Tuning a nanobody against Ruegeria elongation factor P

The target is a protein annotated as elongation factor P from Ruegeria, possibly one domain of it. Its binding site is formed mostly by strands, with hydrophobic and polar side chains intermixed.

Target sequence: MLLQRLSLIAVSTLAPLASHATSALEVDEFTVNCVSELDGSTVTLARTAGTDKGHITTPTIEGEADIYPAGESMTYVLIKDETVVTFVMNYESLKYNMMVKSTTQTHDRGTCTQS

Starting nanobody: QVQLQESGGGLVQAGGSLRLSCAASGNIFFGSLMGWYRQAPGKEREFVASIRGVGVTFYADSVKGRFTISRDNAKNTVYLQMNSLKPEDTAVYYCAVDNLDPDDDSDDLRYWGQGTQVTVSS

Predicted complex (target, then binder):
Amino acid sequence: MLLQRLSLIAVSTLAPLASHATSALEVDEFTVNCVSELDGSTVTLARTAGTDKGHITTPTIEGEADIYPAGESMTYVLIKDETVVTFVMNYESLKYNMMVKSTTQTHDRGTCTQS
Amino acid sequence: QVQLQESGGGLVQAGGSLRLSCAASGNIFFGSLMGWYRQAPGKEREFVASIRGVGVTFYADSVKGRFTISRDNAKNTVYLQMNSLKPEDTAVYYCAVDNLDPDDDSDDLRYWGQGTQVTVSS
């Protein structure tokens, strides 16, 4: 029986929402929703429990990301085709910076919503 | 603040090799991009190569196969190994860091070094 993990975060810091019935082979996941201060677009992040893997969704690209925690920040790196997305969020301020590199490079920043 | 110090430039004959180094001071976030740009007299600054903390690299077409970028995250240092140098590689080479500090809300996250001259004679 799969379970559940209720992780709805309009903004999330470091506290994954544990659901009841966290039993064997359950996929724990929490979601962070972020809004660009540059154009109002959204970035959504999710982390898969038990791994250093997650998912990132941007306006132009989405996919599986590797997650690198460091001090008070968390970095998501998605490598897909010839594009690299690097997303860095601070746990306490809930601010982020993101860079998308392909043949060109774009930069985004904004604020994330906690649960 | 991030400060950058380039070294390793100089005069070299065509076909030769040179290795540039750039040490960054300050807090460099793991997700930050480090790279090299160059500017010849009377021309616009152009991209040469970049590398992320996870080791992903990008190169300008004009240097692919001849230049290799690498990075030592523990020392916050980026290197550019330049092989098979040509006179058209002559330029001032600038180190750059795009420091992805999530709490930095400035419009430009990029820091530049002072540059190091590379001169390739025929």
């Amino acid at each position: 029986m799969l379970l559940q993990r209720l992780s709805l975060i309009a903004v999330s810091t470091l506290a994954p929402l544990a659901s009841h019935a966290t039993s064997a082979l359950e996929v724990d996941e929490f979601t962070v929703n972020c809004v660009s201060e540059l154009d109002g677009s959204t970035v959504t992040l999710a982390r898969t429990a038990g791994t250093d893997k997650g998912h990132i969704t941007t306006p132009t690209i989405e996919g599986e990301a590797d997650i690198y925690p460091a001090g008070e920040s968390m970095t998501y790196v998605l490598i897909k085709d010839e594009t690299v997305v690097t997303f860095v969020m601070n746990y306490e301020s809930l601010k982020y910076n993101m860079m998308v590199k392909s043949t060109t490079q774009t930069h985004d920043r904004g604020t994330c919503t906690q649960s | 603040q991030v400060q950058l110090q380039e070294s390793g430039g100089g005069l070299v004959q065509a076909g030769g090799s040179l290795r540039l180094s750039c040490a960054a001071s300050g807090n460099i976030f793991f997700g930050s991009l480090m790279g090299w740009y160059r500017q010849a007299p009377g021309k616009e600054r152009e991209f040469v190569a970049s590398i992320r903390g996870v080791g992903v690299t990008f190169y300008a077409d004009s240097v692919k196969g001849r230049f290799t970028i690498s990075r030592d995250n523990a020392k916050n240092t980026v290197y550019l190994q330049m092989n098979s140098l040509k006179p058209e590689d002559t330029a001032v080479y600038y180190c750059a860091v795009d420091n992805l500090d999530p709490d930095d809300d400035s419009d430009d996250l990029r820091y530049w070094g002072q540059g190091t001259q590379v001169t390739v004679s025929s």

Every structure and binding verdict here comes from computation, not experiment. Numbering runs sequentially along each chain, without antibody conventions. Swaps are always in the binder, and each variant is built on and compared with the template, the best design so far.

Binder Leu109, in CDR3, packs against target His107. Does tyrosine in place of Leu109 sacrifice binding strength?

Result: No, predicted strength improves, and this becomes the template. Tyrosine keeps His107 and reaches target Met99, so its ring may cover more surface in this setting.

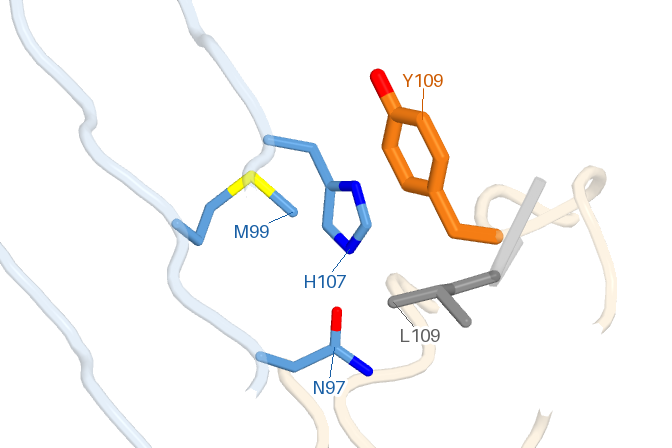
Tyrosine in place of Leu109 near target Met99 and His107, with the old side chain gray, the new orange and target residues blue. Here and below, any dashes link polar atoms that lie close in one sampled model; the text counts only contacts that most of the models share.

In CDR2, Val54 rests on target Tyr68. With leucine in place of Val54, does the variant bind more tightly?

Result: No, it is predicted to bind far less tightly, and no reliable pose emerges. The spot may suit only a short side chain.

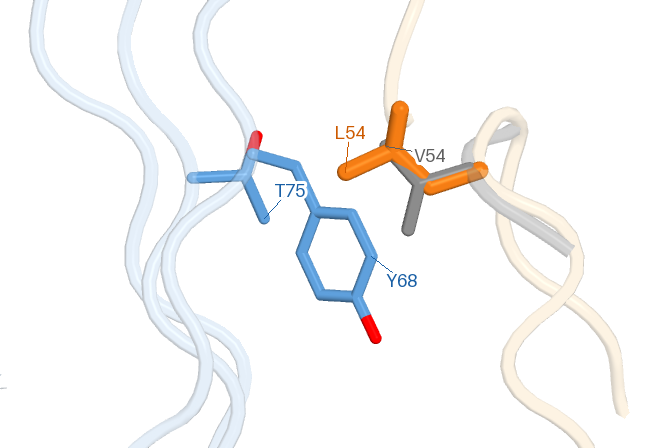
Leucine in place of Val54, overlaid on the earlier pose, near target Tyr68 and Thr75.

CDR3's Leu100 packs on target Thr86, Val88, Asn97 and Met99, while Asp103 hydrogen-bonds to target Asn90 and Ser93. Are threonine in place of Leu100 and leucine in place of Asp103 an improvement or a regression?

Result: A large predicted regression, with the pose uncertain. Reduced hydrophobic bulk, lost hydrogen bonding or both could be responsible.

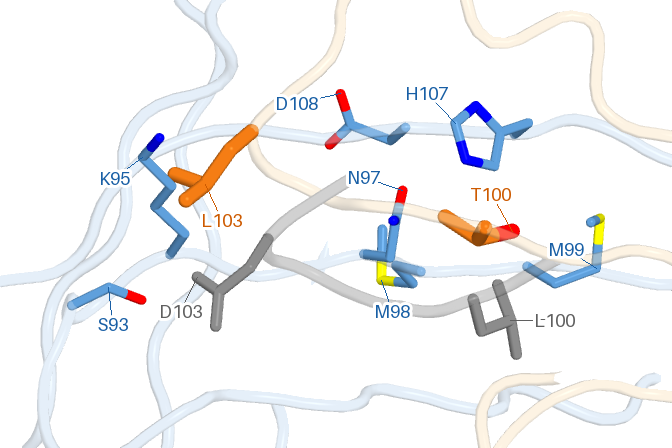
Threonine at 100 and leucine at 103, overlaid on the earlier pose, near target Ser93, Asn97 and Met99.

Phe58 in CDR2 lies against target Glu82, Val84 and Lys101, and the backbone of CDR3's Asp101 hydrogen-bonds to target Asn97. Do isoleucine in place of Phe58 and tryptophan in place of Asp101 make a weaker binder?

Result: Yes, far weaker in the prediction, with no dependable placement. Losing the ring or crowding the loop might explain it.

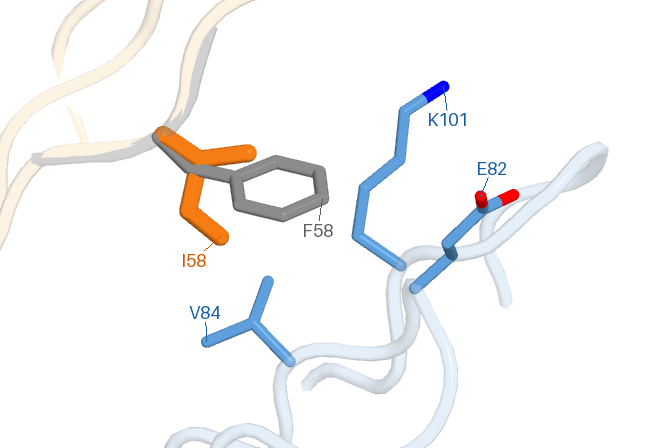
Isoleucine in place of Phe58, overlaid on the earlier pose, near target Glu82, Val84 and Lys101.

CDR1's Phe30 touches target Ala70, while CDR2's Arg52 packs on target Val84 and Thr86, hydrogen-bonding to the latter. Do isoleucine in place of Phe30 and leucine in place of Arg52 favor or disfavor binding?

Result: They strongly favor predicted binding, and both enter the template. Ile30 meets target Tyr68, Leu52 keeps Val84, and binder Gly31 gains a backbone hydrogen bond to Thr86. Compact hydrophobic groups may seat better here, though neither swap can be credited alone.

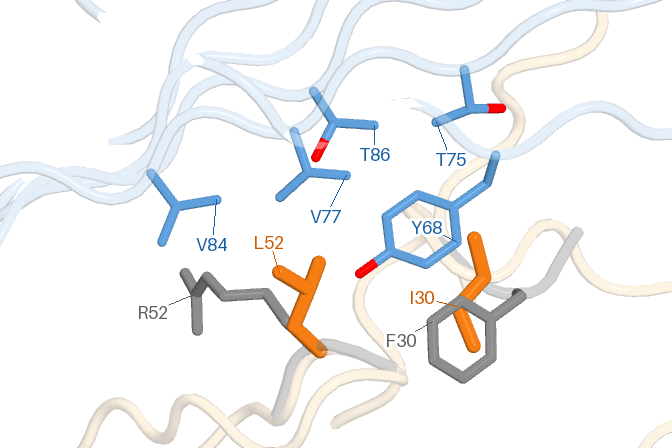
Isoleucine at 30 and leucine at 52, with the old binder overlaid on the new pose, near target Tyr68, Val84 and Thr86.

In CDR3, Asp98 hydrogen-bonds to target Gln105 and touches His107, while Pro102 nestles among target Val88, Met89, Asn90, Lys95 and Tyr96. Do histidine in place of Asp98 and glutamine in place of Pro102 sacrifice strength?

Result: Yes, much predicted strength is lost, and the pose is unreliable. Losing proline's rigidity may contribute, but the swaps cannot be separated.

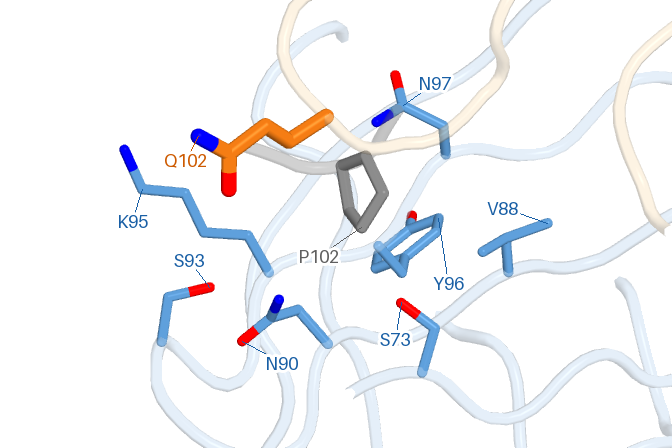
Glutamine in place of Pro102 near target Val88, Asn90 and Tyr96.

CDR2's Ser50 only grazes target Lys101, and Pro102 sits in its niche. Do glycine in place of Ser50 and leucine in place of Pro102 tighten binding?

Result: No, modelled binding is far looser. Gly50 makes no lasting contact, while Leu102 keeps proline's partners and adds target Asn97. Binder Ile30 and Gly31 lose their contacts, suggesting a shifted fit.

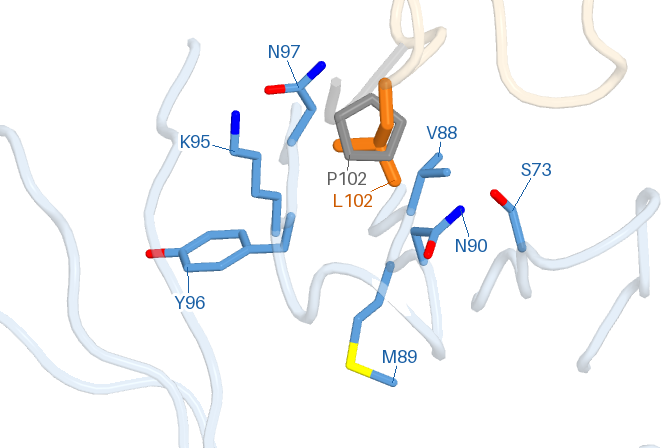
Leucine in place of Pro102 near target Val88, Tyr96 and Asn97.

Asp98 contacts target Gln105 and His107. Is tyrosine in place of Asp98, on its own, an improvement or a regression?

Result: A large computed regression. Tyrosine still bonds to Gln105 and reaches target Met99, but binder Ile30, Gly31 and Leu33 lose contacts. Its bulk may push CDR1 out of position.

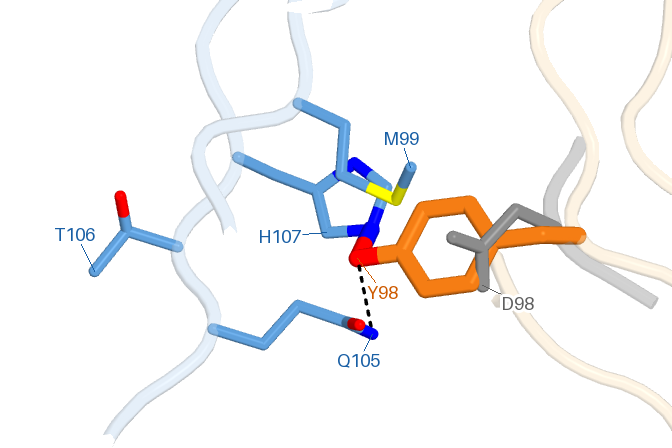
Tyrosine in place of Asp98 near target Met99, Gln105 and His107.

Leu100 now rests on target Thr86 and Val88. Does tyrosine in place of Leu100 weaken the binder?

Result: Yes, it is predicted to be weaker. The ring leaves those residues for target Asn97, Met99 and His107, and hydrogen-bonds to Gln105. These gains apparently fail to replace leucine's fit.

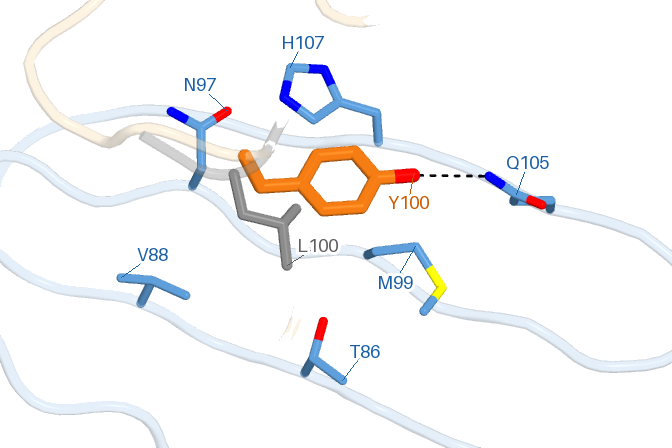
Tyrosine in place of Leu100 near target Val88, Met99 and Gln105.

CDR3's Asp105 forms a salt bridge with target Lys95. Does glutamate in place of Asp105 favor or disfavor binding?

Result: Neither, by prediction, and the template stays. Glutamate merely brushes target Lys95 and Arg109, so the bridge seems dispensable.

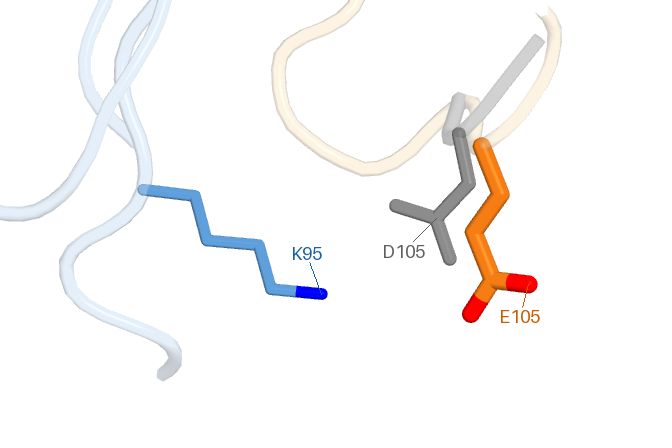
Glutamate in place of Asp105 near target Lys95.

Phe58 packs on target Val84 and Lys101, and Asp103 bonds to target Asn90 and Ser93. Do tryptophan in place of Phe58 and glutamate in place of Asp103 sacrifice strength?

Result: No, predicted strength improves, and both join the template. Trp58 keeps the same partners, while Glu103 touches Asn90 and bonds only to Ser93. Binder Phe29 and Ile30 gain target Ser73 and Thr75, respectively. A broader ring or longer acid may settle the binder better.

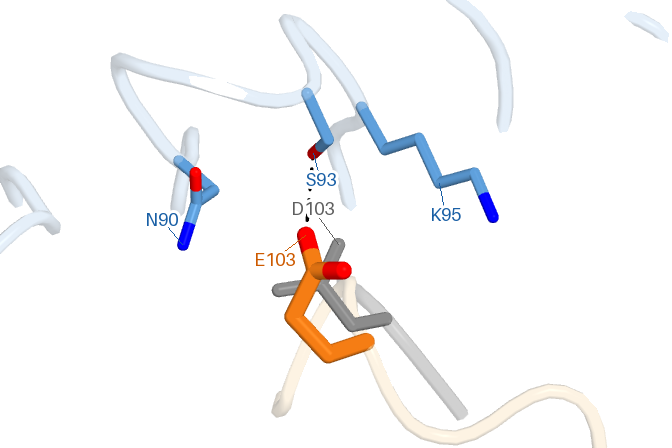
Glutamate in place of Asp103 near target Asn90, Ser93 and Lys95.

Leu52 covers target Val84 and Thr86, and Pro102 occupies its niche by target Val88 and Tyr96. With glycine in place of Leu52 and valine in place of Pro102, is binding tighter?

Result: No, it is expected to be far looser. Gly52 has no steady partner, and Val102 trades target Met89 for Asn97. Both swaps may loosen their loops.

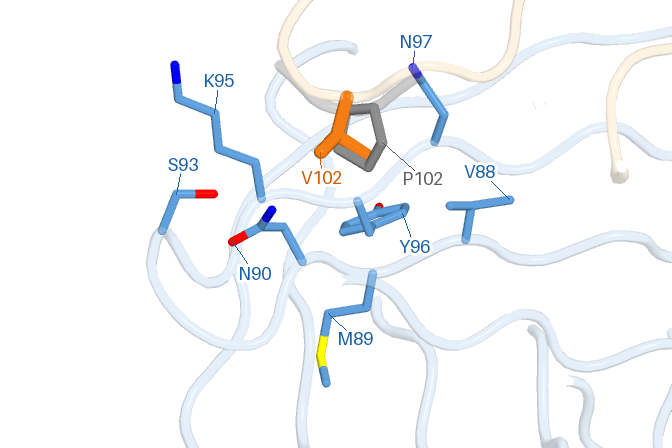
Valine in place of Pro102 near target Val88, Met89 and Asn97.

Asp105 pairs with target Lys95, and binder Tyr109 leans on target His107. Are tryptophan in place of Asp105 and phenylalanine in place of Tyr109 an improvement or a regression?

Result: Neither; predicted binding is on par, so neither is kept. Phe109 retains His107. Trp105 spreads across target Glu37, Lys95 and Arg109 through Thr111, and bonds to Asn97, yet the extra contact brings no net gain.

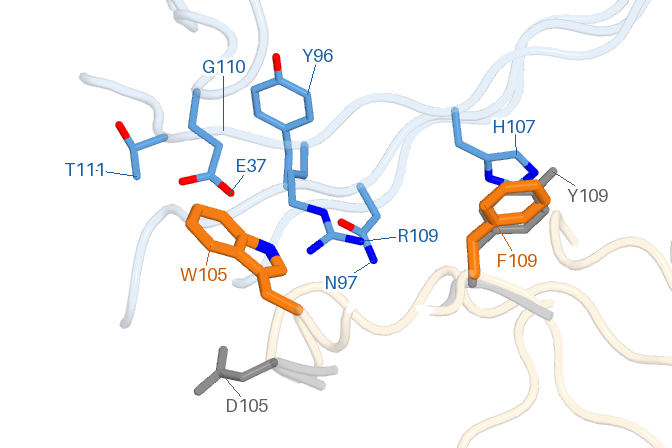
Tryptophan at 105 and phenylalanine at 109 near target Glu37, His107 and Arg109.

Take the same residues, again touching target Lys95 and His107. Do glutamine in place of Asp105 and leucine in place of Tyr109 weaken the binder?

Result: No, modelled binding is about unchanged, and the template stands. Gln105 touches Lys95 and makes a backbone hydrogen bond with target Arg109, while Leu109 keeps His107. Tyrosine's earlier advantage may depend on context or be offset by glutamine.

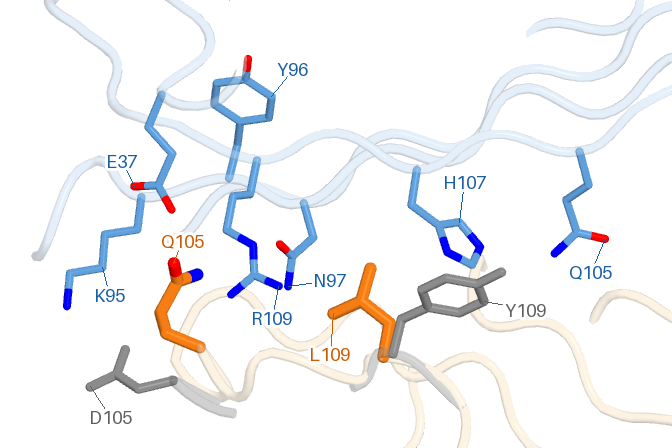
Glutamine at 105 and leucine at 109 near target Lys95, His107 and Arg109.

Gly31 in CDR1 hydrogen-bonds through its backbone to target Thr86. Does leucine in place of Gly31 favor or disfavor binding?

Result: It is predicted to do neither, and glycine stays. Leucine takes over target Tyr68 and Thr75 from binder Ile30, apparently an even trade.

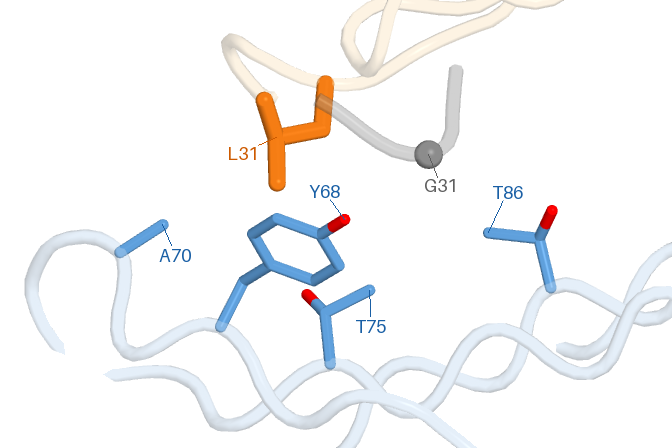
Leucine in place of Gly31 near target Tyr68, Thr75 and Thr86.

Asp98 bonds to target Gln105, and both it and Tyr109 touch target His107. Do histidine in place of Asp98 and aspartate in place of Tyr109 sacrifice strength?

Result: Yes, predicted strength falls. His98 bonds to Gln105 and His107, and binder Asp109 forms a salt bridge with target Arg109. Packing lost at binder positions 52, 100 and 109 may outweigh these polar gains.

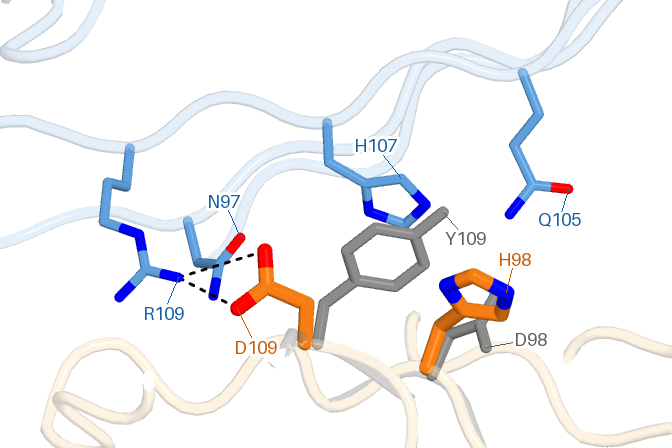
Histidine at 98 and aspartate at 109 near target Gln105, His107 and Arg109.

Val54 packs on target Tyr68 and Val77, and Pro102 fills its niche. Do lysine in place of Val54 and serine in place of Pro102 tighten binding?

Result: No, computed binding is far looser. Lys54 bonds to Tyr68 but leaves Val77, and Ser102 bonds to the backbone of target Asn90 and Lys95 but leaves Val88 and Met89. Hydrogen bonds seem a poor substitute for that packing.

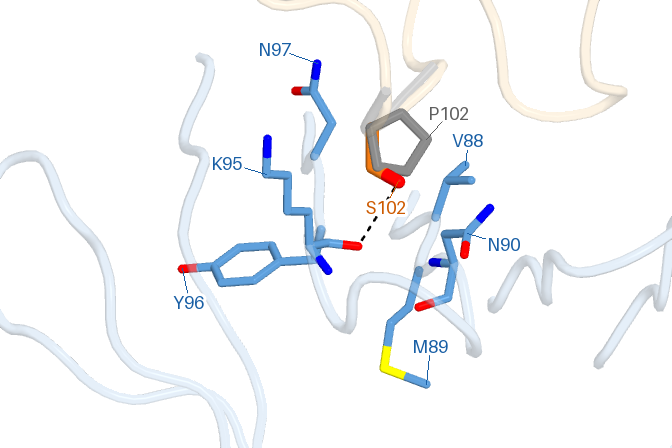
Serine in place of Pro102 near target Val88, Asn90 and Lys95.

The best design overall carries Ile30, Leu52, Trp58, Glu103 and Tyr109. It is predicted to bind far better than the starting nanobody, with a confidently modelled interface.

Final sequence: QVQLQESGGGLVQAGGSLRLSCAASGNIFIGSLMGWYRQAPGKEREFVASILGVGVTWYADSVKGRFTISRDNAKNTVYLQMNSLKPEDTAVYYCAVDNLDPEDDSDDYRYWGQGTQVTVSS

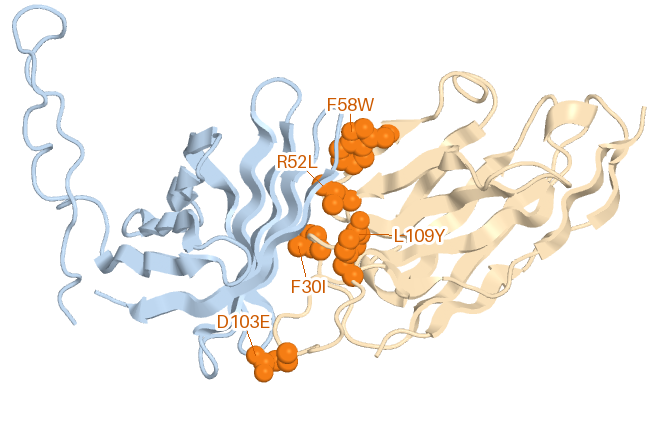
The final complex, with the target pale blue, the binder pale orange and side chains differing from the start as orange spheres.

What does this target want? The predictions favor compact hydrophobic side chains: binder Ile30 and Val54 against target Tyr68, Leu52 against target Val84 and Thr86, and Leu100 and Pro102 against target Val88. They also favor an aromatic at binder position 58 by target Lys101, an acid at 103 by target Ser93, aspartate at 98 by target Gln105, and a hydrophobic or aromatic group at 109 on target His107. Binder position 105 appears tolerant, and 31 accepts leucine.

The predictions argue against lengthening Val54, placing tyrosine at 98 or 100, or trading packing for polar contacts. Pro102 is best left alone, since every variant lacking it fares far worse in the models, although each also carries another swap.